The binder, a 66-residue minibinder, covered a largely hydrophobic patch of helices and loops, flanked by polar side chains, on a ComF family protein from an unclassified Janthinobacterium. The target sequence may be just one domain of that protein. All structures and outcomes here came from computational modelling, and real binding may differ.

Target sequence: MATLCGRCLRHRPAYDATITAFDYAAPVDQLLLQLKFGARLALAPLFAQLLHAAIEQQSRWDAPQLLCPVPLGPARLAQRGYNQALEIARPLARLLDVHLQPRLALRVRETRAQSSVTPQERQANLAHAFAIAPQHVALLQGCHVGIVDDVMSSGHTVNALAAACKRAGAAKVSILVVARTPPRQR

Starting binder: MIEINLEQLEIMVEVLEANSIKYKIEKEDDGTATLSTPPNSSGKGIRLKLDPESSGGISTEKIKVK

At the start, the binder's first helix lay across target Leu31, Arg40, Ala42, Leu43 and Leu46. Its N-terminal loop reached target Gln49, Leu50 and Ala53, while a later loop and the third strand met the target stretch from Ala21 to Val28.

## Round 1

Together, p.Ile2Val, p.Glu3Ala and p.Gln8Arg were predicted to destabilize the complex. Binder Ile2 had rested on target Gln49, Leu50 and Ala53, Glu3 had hydrogen-bonded through its backbone to target Gln49, and Gln8 had bonded to the backbone of target Ala42. The variant could not be placed reliably, so its contacts were unknown.

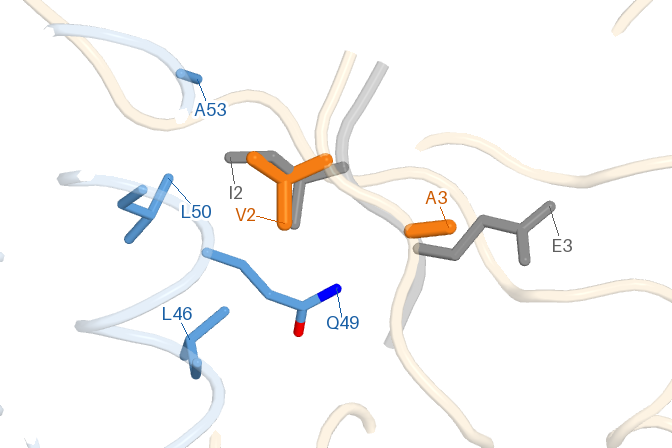
Mutations p.Ile2Val and p.Glu3Ala near target Leu46, Gln49, Leu50 and Ala53, with old side chains gray, new ones orange and target residues blue. Dashes in these pictures mark polar contacts in a single prediction; the text goes by what most predictions agree on, which may be fewer bonds.

## Round 2

Predicted binding was reduced by p.Ile2Met, p.Gln8Tyr and p.Thr37Ser, again made on the starting design. Besides replacing binder Ile2 and Gln8, these shortened Thr37, a second-strand residue that only grazed target Pro27. No dependable binding arrangement emerged, and no single mutation could be blamed.

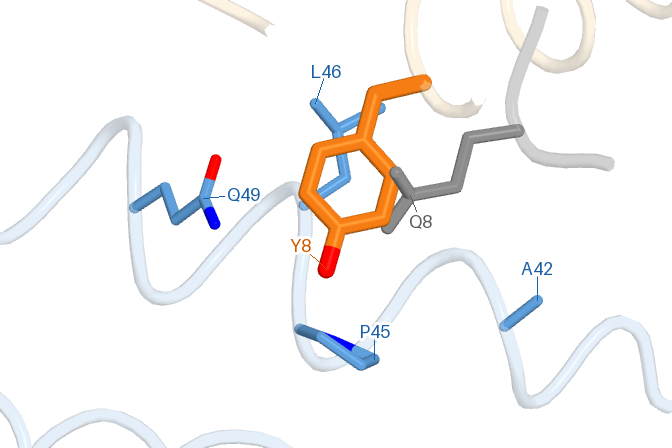
Mutation p.Gln8Tyr beside target Ala42, Pro45, Leu46 and Gln49.

## Round 3

The mutation p.Glu28Leu gave a predicted gain and was carried forward. Neither side chain at this position in the binder's first strand touched the target consistently, so the contacts did not explain the improvement.

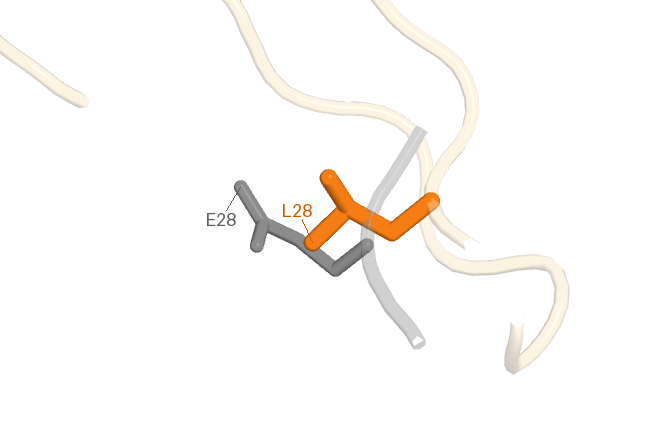
Mutation p.Glu28Leu, with no target residue near enough to draw.

## Round 4

With p.Glu14Ile, the binder was predicted to bind worse than the best design so far. Glu14, on its first helix, had formed a salt bridge with target Arg40. Isoleucine only brushed that arginine, and the missing charge pair probably accounted for the loss.

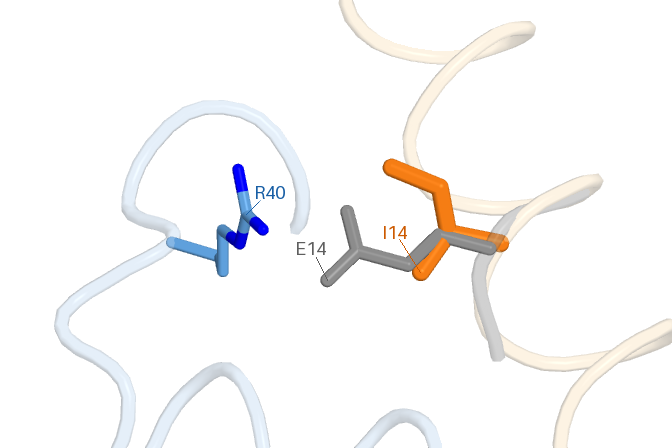
Mutation p.Glu14Ile opposite target Arg40.

## Round 5

Combining p.Met12Lys, p.Glu14Gln and p.Ile21Leu brought a large predicted loss. Binder Met12 had nestled against target Leu31 and Leu46, Glu14 had paired with target Arg40, and Ile21 had leaned on target Pro27. The variant's placement was uncertain. A charge among leucines and a neutralized acid were both plausible causes, but were not separated.

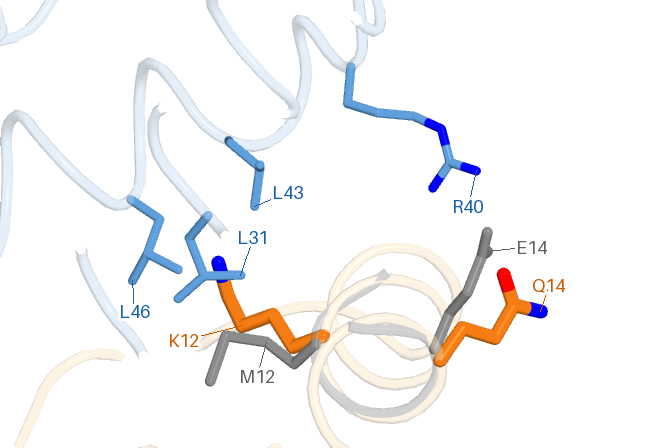
Mutations p.Met12Lys and p.Glu14Gln, overlaid on the earlier design's pose, with target Leu31, Arg40, Leu43 and Leu46.

## Round 6

The set p.Met12Gln, p.Leu16Trp and p.Asn40Asp was predicted to destabilize the complex greatly. It put a polar group where binder Met12 had met the target's leucines, a bulky ring where Leu16 had met target Pro27, and a charge where Asn40 had skimmed target Ala26. Any of these might have mattered, and the model offered no trustworthy arrangement to inspect.

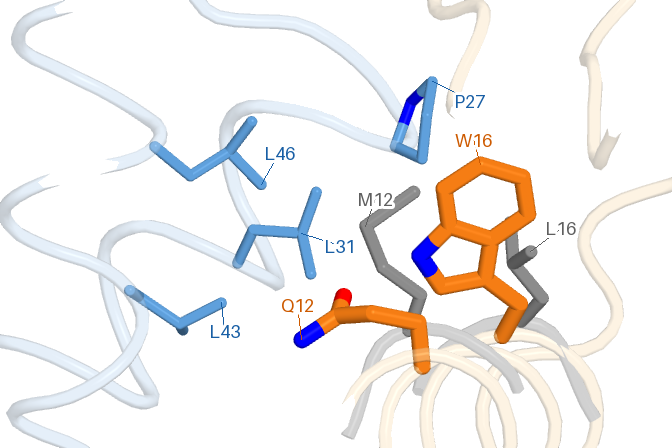
Mutations p.Met12Gln and p.Leu16Trp, superimposed on the earlier design's pose, with target Pro27, Leu31, Leu43 and Leu46.

## Round 7

After p.Glu14Asp, predicted binding was essentially unchanged, and the glutamate stayed. The shorter aspartate still made the salt bridge to target Arg40. Set beside the isoleucine result, this suggested that charge mattered more than length at binder position 14.

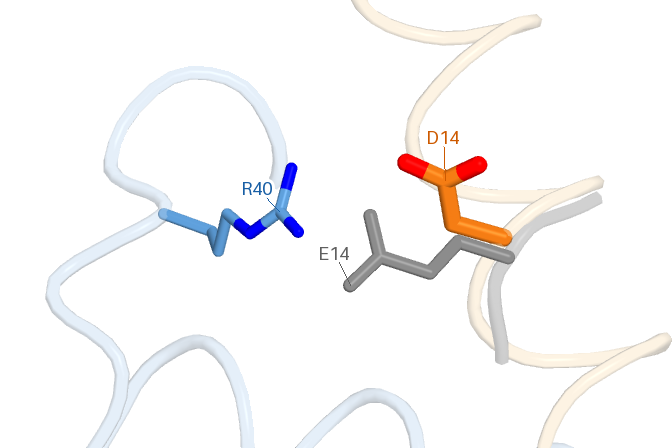
Mutation p.Glu14Asp facing target Arg40.

## Round 8

Predicted binding was greatly improved by p.Lys44Gln, which joined the best design so far. The binder's loop residue Lys44 had by then no persistent target contact. Glutamine lay against target Phe22 and Asp23 and hydrogen-bonded to the Asp23 backbone, while binder Ser42 also gained a bond to Asp23. The neutral amide, able both to donate and accept hydrogen bonds, seemed to fasten the two loops together.

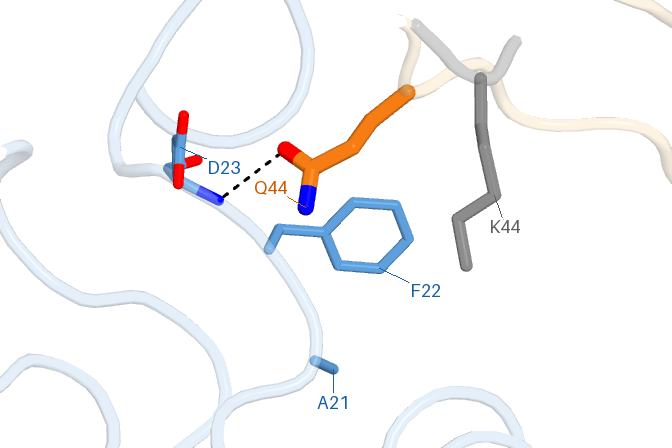
Mutation p.Lys44Gln alongside target Ala21, Phe22 and Asp23.

## Round 9

Tried alone, p.Gln8Tyr produced a large predicted loss. Gln8, on the binder's first helix, had both touched target Ala42 and hydrogen-bonded to its backbone. Tyrosine spread over target Ala42, Pro45 and Leu46 without that bond, and the broader contact apparently could not compensate.

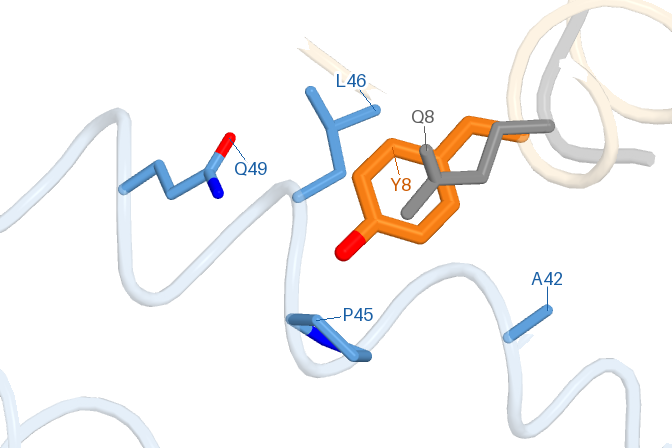
Mutation p.Gln8Tyr among target Ala42, Pro45, Leu46 and Gln49.

## Round 10

The p.Leu48Ser variant was predicted to bind far worse. Leu48, on the binder's third strand, had pressed against target Leu46, whereas serine made no lasting contact. The binder shifted: its Ile2 left target Gln49 and picked up Ala21, Phe22 and Ala53, Glu7 lost target Ala42, and Gln8 lost its hydrogen bond. The leucine had probably helped hold the binder in position.

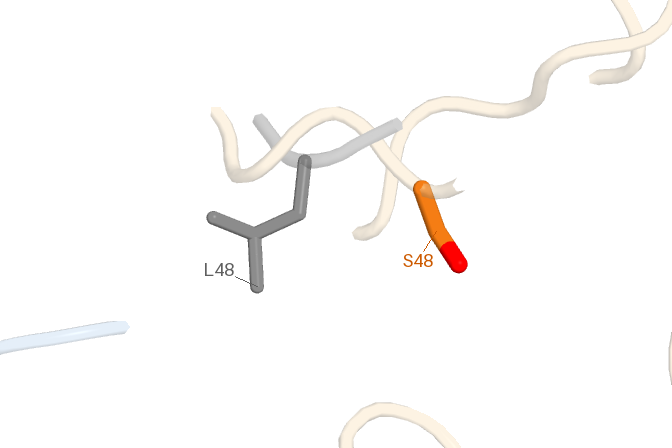
Mutation p.Leu48Ser, with the old binder laid onto the new pose and no target residue close enough to show.

## Round 11

A predicted loss followed p.Gln8Leu. Leucine settled against target Leu46 in place of Ala42, and its hydrocarbon side chain could not reproduce glutamine's bond to the target backbone. As with tyrosine, hydrophobic contact looked like a poor exchange.

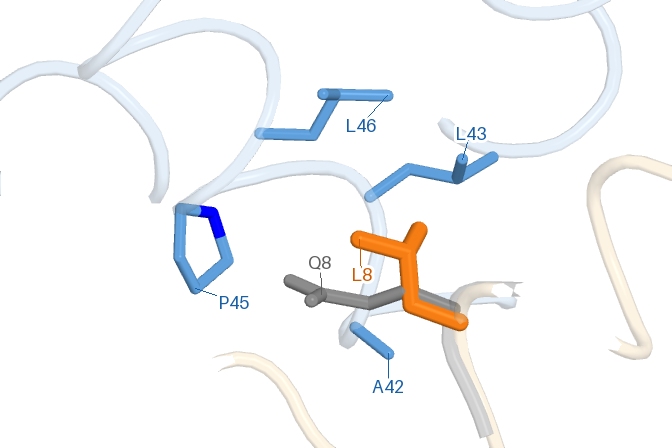
Mutation p.Gln8Leu near target Ala42, Leu43, Pro45 and Leu46.

## Round 12

For p.Asn40His, predicted binding was sharply reduced. The binder's loop asparagine had only grazed target Asp23, Ala25 and Ala26, and histidine grazed the two alanines. Target Pro27 also lost binder Leu16 and gained binder Ile46. These modest changes did not explain so large an effect.

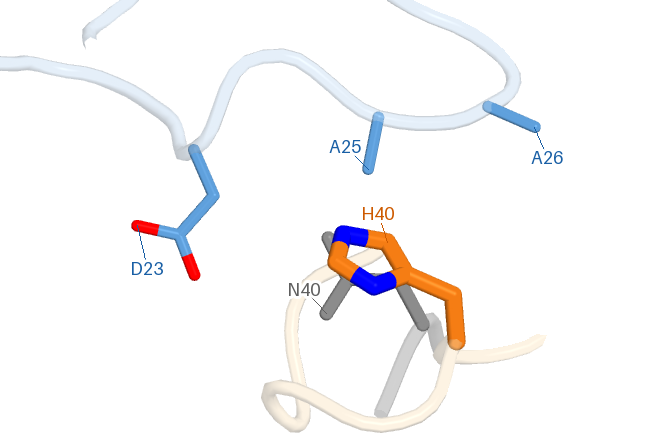
Mutation p.Asn40His next to target Asp23, Ala25 and Ala26.

## Round 13

Introducing p.Gln8Lys was predicted to destabilize the complex severely. Lysine lost the bond to target Ala42 and scarcely reached Pro45. Binder Glu7 and Ile11 came away from target Ala42 and Arg40, respectively, although binder Ile46 gained target Pro27. Being long and polar was apparently insufficient without glutamine's amide.

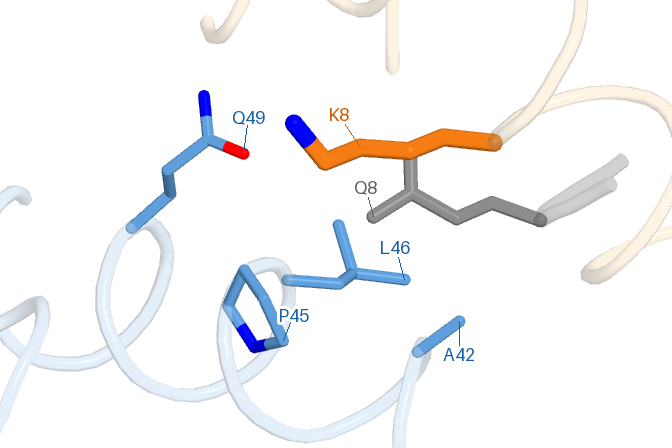
Mutation p.Gln8Lys with target Ala42, Pro45, Leu46 and Gln49.

## Round 14

The binder carrying p.Leu48Tyr was predicted to bind much worse. Tyrosine kept leucine's contact with target Leu46 and added Leu50, so lost contact was not the explanation. Taken with the serine result, this suggested a site suited to a medium-sized aliphatic side chain.

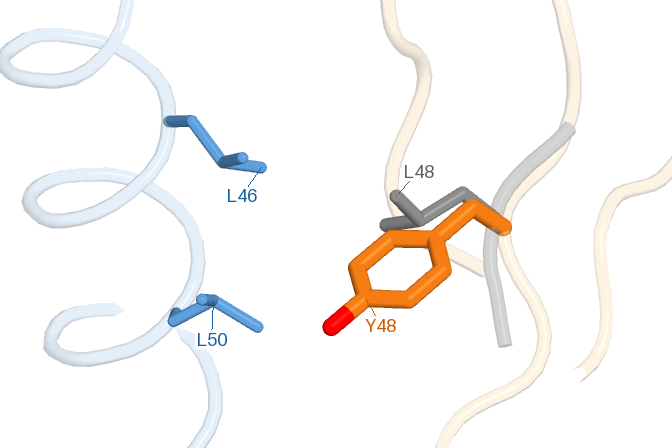
Mutation p.Leu48Tyr against target Leu46 and Leu50.

## Round 15

Jointly, p.Met12Ile, p.Ile46Leu and p.Lys66Asn were predicted to stabilize the complex, and all were kept. Binder Ile12 touched target Leu31, Leu43 and Leu46 only lightly, where methionine had sat firmly on Leu31 and Leu46. On the third strand, binder Leu46 retained target Phe22 and traded Val28 for Pro27 and Leu50. Binder position 66 had no regular contact before or after.

Elsewhere, binder Asn40 bonded to the backbone of target Ala26 and Ser42 settled against target Asp23, while Leu16 loosened from target Pro27 and Gln44 lost its packing with Asp23. A better fit along the target loop was plausible, but no mutation could be credited individually.

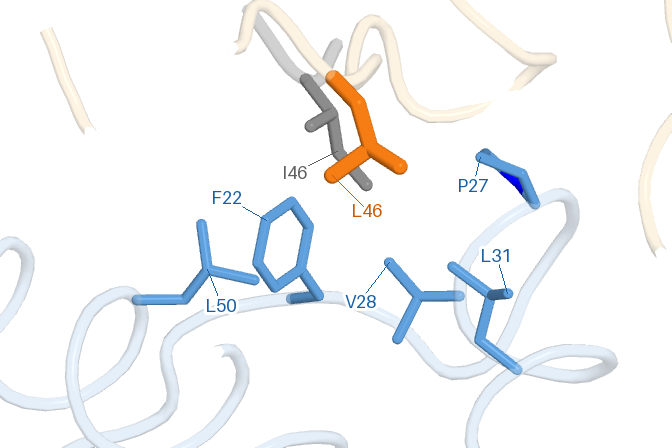
Mutation p.Ile46Leu amid target Phe22, Pro27, Val28, Leu31 and Leu50.

## Round 16

The combination of p.Leu16Ala, p.Gln44Lys and p.Leu46Phe gave a predicted loss. Binder Ala16 gave up leucine's faint contact with target Pro27, while Phe46 added target Val28 and Leu31 and Ile12 closed onto Leu31. Binder Lys44 still engaged target Ala21 and Phe22 but lacked glutamine's bond to the Asp23 backbone, and the hydrogen bonds of Asn40 and Ser42 vanished. The weakened polar network echoed round 8, though the other mutations may have contributed.

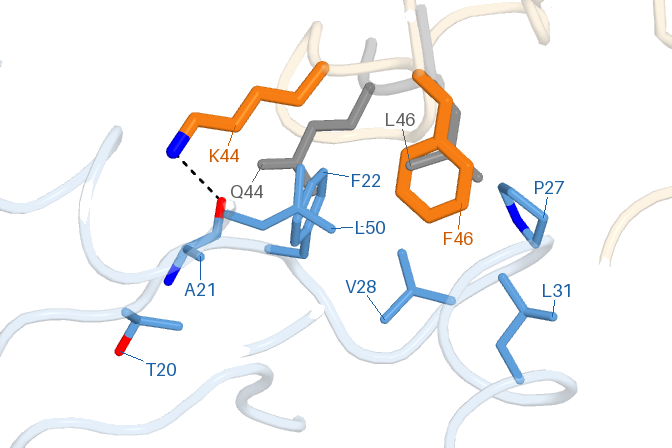
Mutations p.Leu46Phe and p.Gln44Lys with target Thr20, Ala21, Phe22, Pro27, Val28, Leu31 and Leu50.

## What the predictions favored

The best design overall came from round 15 and carried p.Met12Ile, p.Glu28Leu, p.Lys44Gln, p.Ile46Leu and p.Lys66Asn. It was predicted to bind far better than the start, with a confidently modelled interface.

Final binder: MIEINLEQLEIIVEVLEANSIKYKIEKLDDGTATLSTPPNSSGQGLRLKLDPESSGGISTEKIKVN

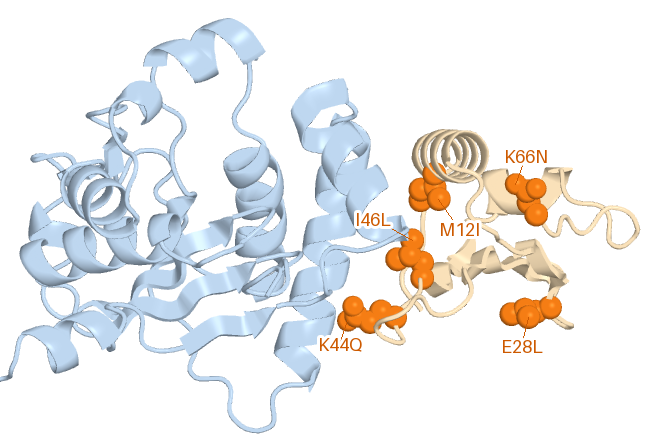
The whole final complex, with the target pale blue, the binder pale orange and side chains differing from the start as orange spheres.

The predictions favored specific polar anchors around a hydrophobic center. These were binder Gln8 for the backbone of target Ala42, an acid at position 14 for target Arg40, and Gln44 for the backbone of target Ala21 and Asp23, supported by binder Asn40 and Ser42.

In the center, they favored binder Leu48 against target Leu46, with the binder's own Leu46 covering target Phe22, Pro27 and Leu50. Binder Ile2, Ile11, Val15 and Ile21 supplied further hydrophobic contact but were never varied alone.

They disfavored tyrosine, leucine or lysine at binder position 8, isoleucine at 14, histidine at 40, lysine at 44, and serine or tyrosine at 48. Polar residues at 12 were also suspect, though tried only in combinations. Above all, they argued against giving up a hydrogen bond to the target backbone for extra hydrophobic contact.